Engineer: The target is the FeS cluster biogenesis domain-containing protein from Bacillales.

Target sequence: MIITPYAAARLSWMIADEPDADKLGIRLIMTTTGCGSYTYSIAITEKDESDRELDVRGIRLFYKHTEEDQLAGILIDCDAATNRFSISHSLPLQTDCPHIN

Starting binder sequence: GIKRMYLSMVASGGEDVYAFMKRVGNILKMRVFLVTENSMRSRAVTLKVPPEEDVVRLSIELTKRIAREAFGVDLKNKPKVEEEQ

The predicted pose of the binder on its target:
Amino acid sequence: MIITPYAAARLSWMIADEPDADKLGIRLIMTTTGCGSYTYSIAITEKDESDRELDVRGIRLFYKHTEEDQLAGILIDCDAATNRFSISHSLPLQTDCPHIN
Amino acid sequence: GIKRMYLSMVASGGEDVYAFMKRVGNILKMRVFLVTENSMRSRAVTLKVPPEEDVVRLSIELTKRIAREAFGVDLKNKPKVEEEQ
Repeated sequence: MIITPYAAARLSWMIADEPDADKLGIRLIMTTTGCGSYTYSIAITEKDESDRELDVRGIRLFYKHTEEDQLAGILIDCDAATNRFSISHSLPLQTDCPHIN
Repeated sequence: GIKRMYLSMVASGGEDVYAFMKRVGNILKMRVFLVTENSMRSRAVTLKVPPEEDVVRLSIELTKRIAREAFGVDLKNKPKVEEEQ
């Protein structure tokens, strides 16, 4: 998993602005859009008792053990001009469907 | 005036530096991040500013000061400044 420098700074800023920031990290939520396409969302949340934790460029990532293999191919980026996060995965995509974003 | 913005700069050693600011009334809250390949350090400041304060100029100067004093780096590039909603 990779978080780009600006994306990491932005996430840290968003977390620092929350109450109880020292308990917070990020969680990725995958949603399928049909045609084999996937959409990821970032949630800022506390660690669940069953969560595992990974530190990526200073950002705590909370995940279920069943998701561990998927994390290696994830890239989290942020467009500084629009402040939109983009999350991509290196897994093969279905043809004829747009990828996330 | 500007209530939220961020700054992007590069240290002379090549490190990325970002600063985020928000203003609530006469209170300016800011955090400056030094981002490296495998880590991140930050420093926060909170201060009162008068309504007429040029918060863009102030934020740039605070970011440079914090980078030098807290992180030991000099910022050489002209900042990229973006207002946020």

Analyst: Every structure and binding effect here is computed rather than measured.

Engineer: Give a verdict on the binder swaps R31->L and E84->K together: tighter, looser, or the same predicted binding?

Analyst: Looser. In the starting binder, R31 on the third strand lies against target W13 and A16, and loop residue E84 forms a salt bridge with target R10. The mutant has no reliable bound pose. Lysine would put a positive charge near R10, a plausible cost, but either swap could be responsible. The start remains the parent sequence.

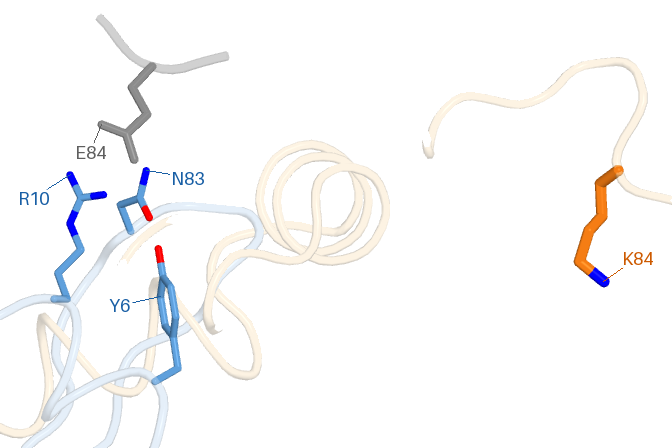
E84->K is overlaid on the earlier pose near target Y6, R10 and N83, with the old side chain gray, the new one orange and target residues blue. Here and below, any dashes link polar atoms that lie close in one sampled model; a bond that most other predictions lack is treated as absent in the text.

Engineer: True or false: E82->Y strengthens predicted binding to the target.

Analyst: True, it improves greatly. On the binder's fifth strand, E82 has no steady partner, whereas tyrosine rests against the target's loop residues A80 and A81. A broad ring probably suits these small nonpolar side chains better than a carboxylate does. Binder Y6 also gains packing and a hydrogen bond with target N83, and binder E84 gains a hydrogen bond to the same residue. This mutant becomes the parent sequence.

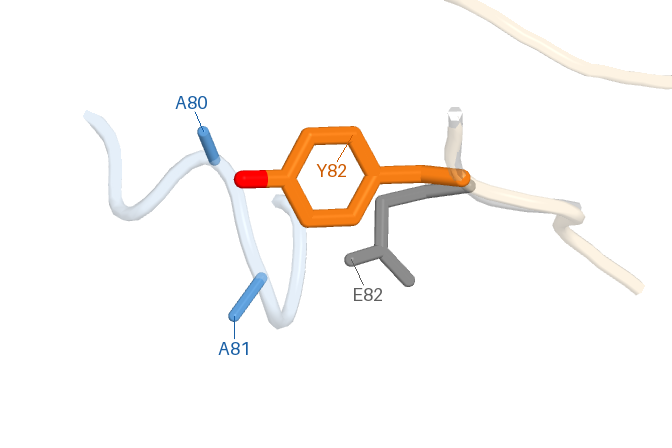
E82->Y is shown with target A80 and A81.

Engineer: If we make Y82->L, do we lose affinity?

Analyst: Yes, predicted affinity falls sharply. Leucine only grazes target A80 and A81, and binder Y6 loses its packing and hydrogen bond with target N83. Being hydrophobic seems insufficient here without the ring's reach and flat face. We keep Y82.

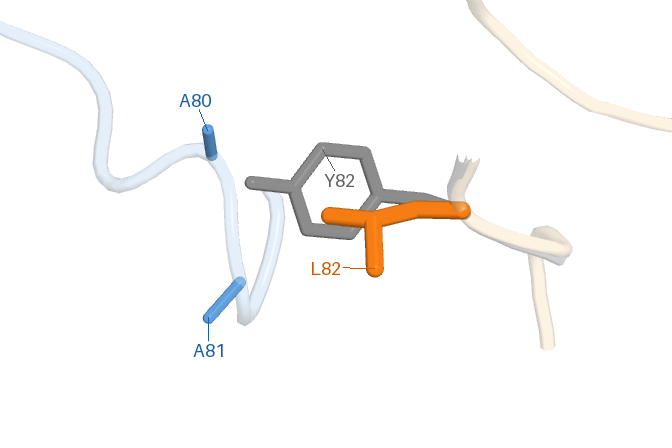
Y82->L is shown with target A80 and A81.

Engineer: What is the verdict on F20->V with K22->H: tighter, looser, or the same?

Analyst: Much looser, by prediction. Both sit on the binder's second strand. F20 covers Y6, A9, R10 and W13 on the target helix, while K22 leans on target W13 and pairs with the charge of D17. The mutant cannot be placed with confidence. Valine is smaller than phenylalanine, and histidine is shorter than lysine and mostly neutral, so both could hurt. Neither is kept.

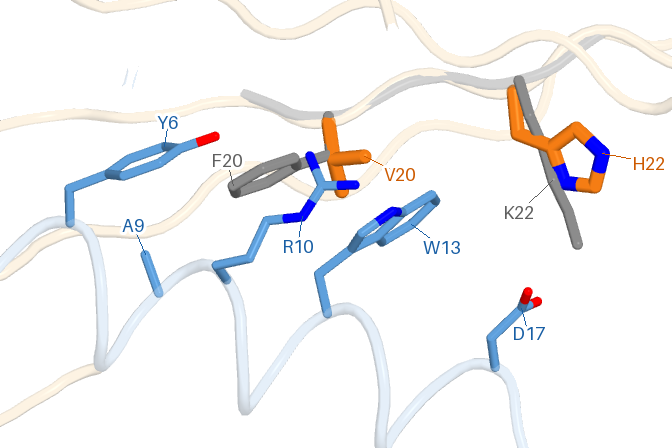
F20->V and K22->H are overlaid on the earlier pose with target Y6, A9, R10, W13 and D17.

Engineer: True or false: S39->Y strengthens binding.

Analyst: False; computed binding is essentially unchanged. This binder loop position only brushes target R57 with either side chain, so the ring apparently finds little to hold. S39 stays.

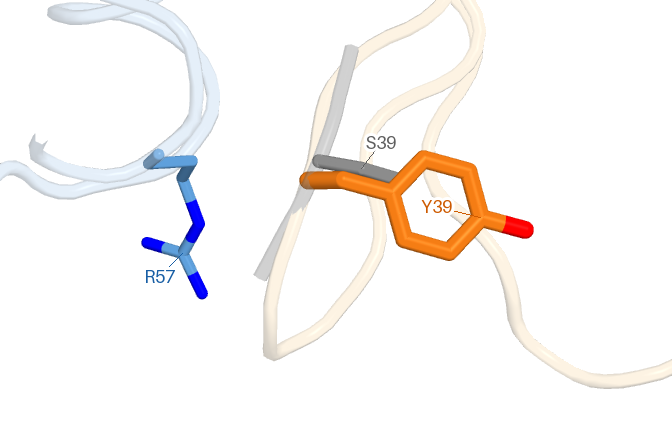
S39->Y is shown with target R57.

Engineer: If we make F20->Y and M21->V, do we lose affinity?

Analyst: Yes, a large loss is predicted, and no dependable pose emerges. Binder F20 fits against target Y6, A9, R10 and W13, while its strand neighbour M21 hardly reaches W13. Tyrosine's hydroxyl may be hard to accommodate in that patch, or valine may disturb the binder's own packing. The pair cannot separate these ideas, and both swaps are dropped.

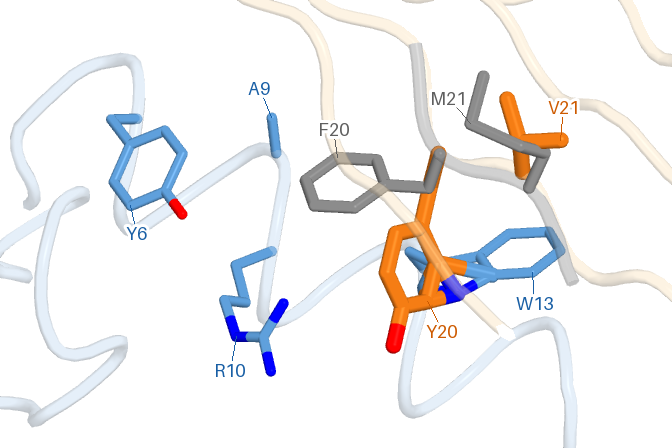
F20->Y and M21->V are shown with target Y6, A9, R10 and W13.

Engineer: Give a verdict on F33->L with E84->Q: tighter, looser, or the same?

Analyst: Far looser in the prediction. F33, on the binder's third strand, sits against target A9, S12 and W13. Binder E84 has its salt bridge to target R10 and hydrogen bond to N83. The mutant's placement is uncertain, but leucine offers less flat surface and glutamine has no charge for a salt bridge. Either loss could matter, and the parent sequence stands.

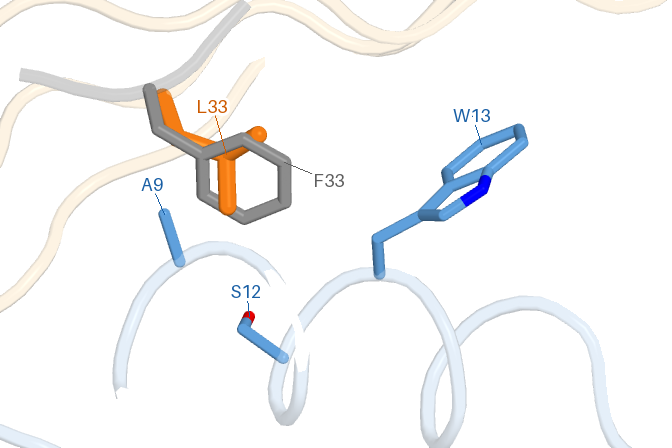
F33->L is shown with target A9, S12 and W13.

Engineer: True or false: F20->L alone strengthens binding.

Analyst: False; modelled binding gets much weaker. Leucine still meets target R10 and W13 but gives up Y6 and A9. This single swap suggests that the phenyl ring is needed to span those turns of the helix. F20 stays.

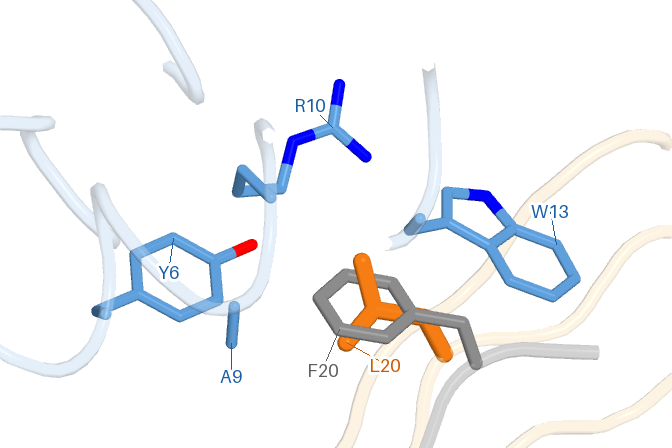
F20->L is shown with target Y6, A9, R10 and W13.

Engineer: Does Y18->V cost us affinity?

Analyst: Yes, predicted affinity drops steeply. Y18, on the binder's second strand, covers target P5, Y6 and A9 at the start of the helix. With valine there is no trustworthy pose, probably because a short, branched side chain cannot replace that surface. We keep Y18.

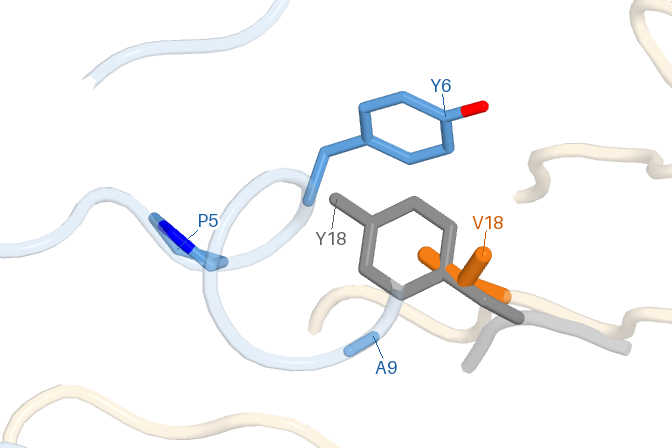
Y18->V is shown with target P5, Y6 and A9.

Engineer: And F20->A: tighter, looser, or the same?

Analyst: Much looser, as computed, with no settled placement on the target. Alanine leaves only a methyl group where the ring meets target Y6, A9, R10 and W13. As with leucine, the likely trouble is an underfilled patch. The parent sequence is unchanged.

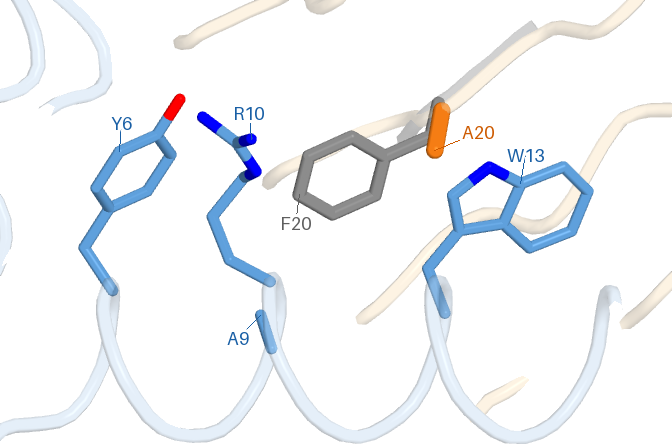
F20->A is shown with target Y6, A9, R10 and W13.

Engineer: True or false: D16->L with Y18->N strengthens binding.

Analyst: False; binding is expected to be far weaker. On the binder's second strand, D16 touches target P5, and Y18 covers target P5, Y6 and A9. The mutant yields no reliable complex. Trading the ring for a small polar amide is a reasonable suspect, given Y18->V, though leucine's part is unknown. Neither swap carries forward.

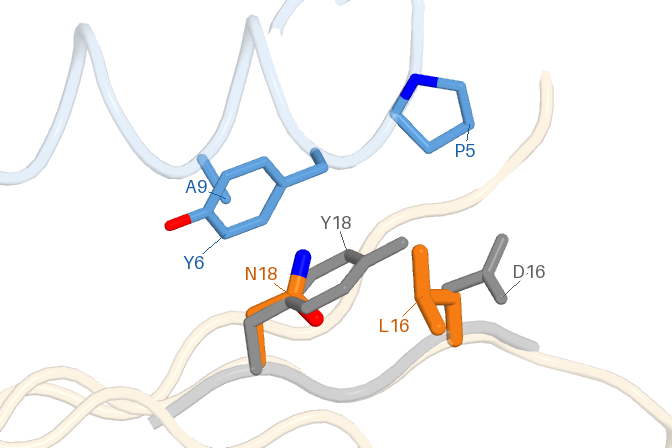
D16->L and Y18->N are overlaid on the earlier pose with target P5, Y6 and A9.

Engineer: If we make Y6->Q in the binder, do we lose affinity?

Analyst: No, we gain predicted affinity. This first-strand tyrosine lies against target Y6, A80 and N83, and hydrogen bonds to N83 and the backbone of A80. Glutamine sheds the packing but keeps those bonds. The polar links therefore seem to be what matters, and a flexible amide may make them more comfortably. The parent sequence now carries Q6 and Y82.

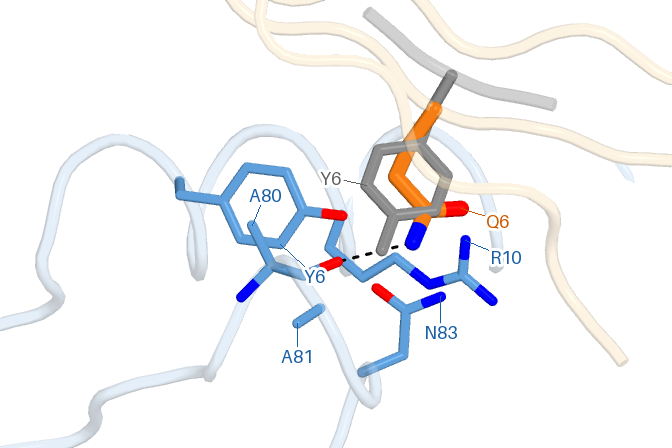
Binder Y6->Q is shown with target Y6, R10, A80, A81 and N83.

Engineer: Your verdict on F20->L with E37->Q: tighter, looser, or the same?

Analyst: Looser, the prediction says. Leucine again holds target R10 and W13 while losing Y6 and A9. In a binder loop, E37 has a backbone hydrogen bond to target R57, which Q37 scarcely contacts. Binder Q6 gains packing with target Y6, and binder D16 with target P5, apparently without making up the difference. The drop is milder than for F20->L alone, but the parent sequence differs, so Q37 cannot be credited. We keep neither.

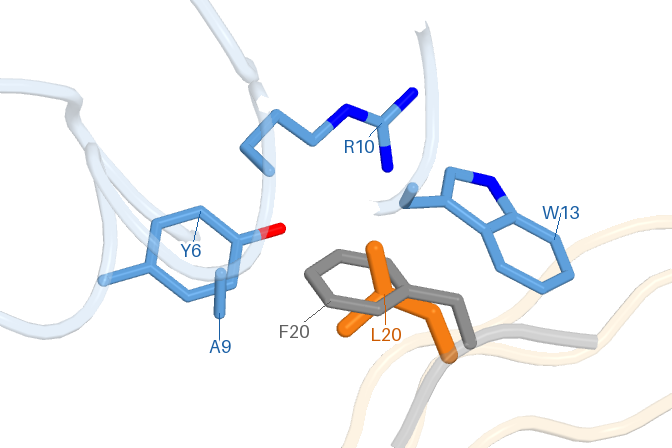
F20->L is shown with target Y6, A9, R10 and W13.

Engineer: True or false: Y18->I with M40->W strengthens binding.

Analyst: False; computed binding gets much weaker. Binder Y18 covers target P5, Y6 and A9, while M40, on the binder's fourth strand, nestles against target A8, A9 and S12. How the mutant would sit is unclear. Isoleucine lacks the ring, as valine does, and rigid tryptophan may crowd a space that flexible methionine fits. Either could explain the loss, and both are dropped.

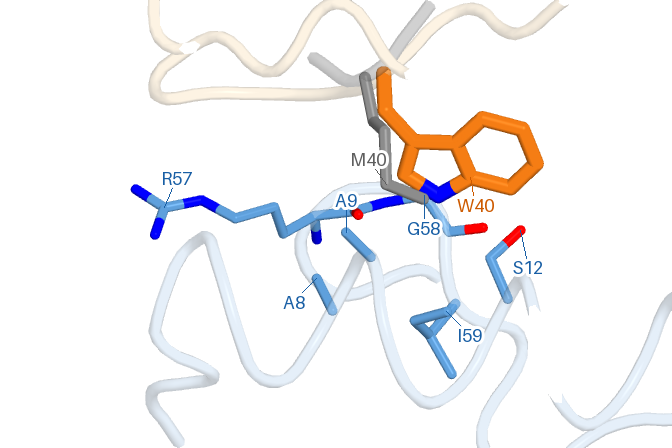
M40->W is shown with target A8, A9, S12, R57, G58 and I59.

Engineer: If we make S59->V, do we lose affinity?

Analyst: No, predicted affinity stays about level. Position 59 is on the binder's first helix, where neither serine nor valine makes lasting contact with the target. S59 stays.

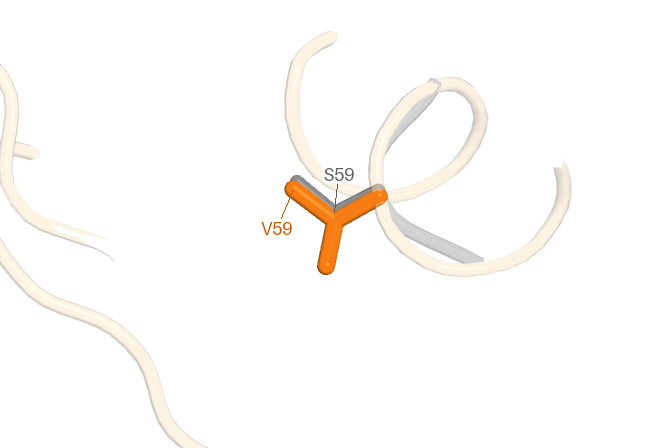
S59->V is shown with no target residue close enough to draw.

Engineer: Give a verdict on K29->M with M30->Y: tighter, looser, or the same?

Analyst: Looser, as modelled. Both original residues, on the binder's third strand, only skim target W13. M29 does likewise, and Y30 has no steady contact. Binder Q6 even gains hydrogen bonds to target Y6 and R10, and binder D16 settles against target P5, so the contacts do not explain the loss. The parent sequence stands.

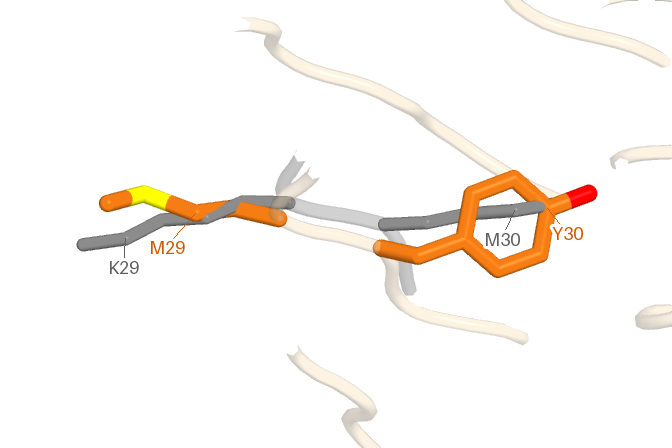
K29->M and M30->Y are shown with no target residue near enough to draw.

Engineer: True or false: D16->P with R31->M strengthens binding.

Analyst: True, predicted binding improves. In this parent sequence D16 only grazes target P5, while proline rests against it. R31 contacts target W13, and methionine reaches both W13 and A16. Binder M40 also picks up target I59. Nonpolar side chains plausibly suit these nonpolar partners better than charged ones, though neither swap is isolated. Both are kept.

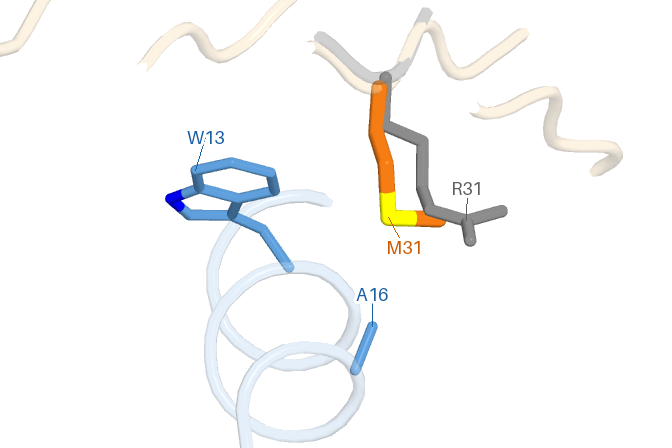
R31->M is shown with target W13 and A16.

Engineer: Which design ranks best overall?

Analyst: The one carrying Y6->Q, D16->P, R31->M and E82->Y. It is predicted to bind far better than the start, and its modelled interface is confident.

Final binder sequence: GIKRMQLSMVASGGEPVYAFMKRVGNILKMMVFLVTENSMRSRAVTLKVPPEEDVVRLSIELTKRIAREAFGVDLKNKPKVYEEQ

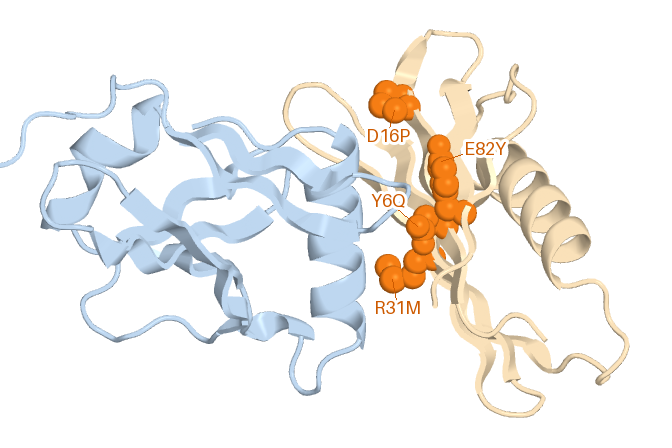
The final complex has the target in pale blue and the binder in pale orange, with side chains that differ from the start as orange spheres.

Engineer: What does this target want from a binder?

Analyst: The predictions favor aromatic binder residues Y18, F20 and F33 over the target helix from P5 to W13, with binder M40 against target A8, A9, S12 and I59. They also favor a ring at binder position 82 against target A80 and A81. Single swaps support the rings at 18, 20 and 82; the case for F33 and M40, and for nonpolar P16 and M31 at the edges, rests on paired swaps.

Around that core, the favored design has polar links: binder Q6 to target N83 and the A80 backbone, binder K22 to target D17, and binder E84 to target R10 and N83. Binder V35 lies against target P5 and R57, and the backbone of binder T36 and E37 hydrogen bonds to that arginine.

The predictions argue against shrinking the core rings or Y82, even to other hydrophobic side chains. Less certainly, they argue against adding a hydroxyl at binder position 20, adding bulk at 40, or giving up the salt bridges at 22 and 84. The larger side chains tried at 39 and 59 bring no expected gain.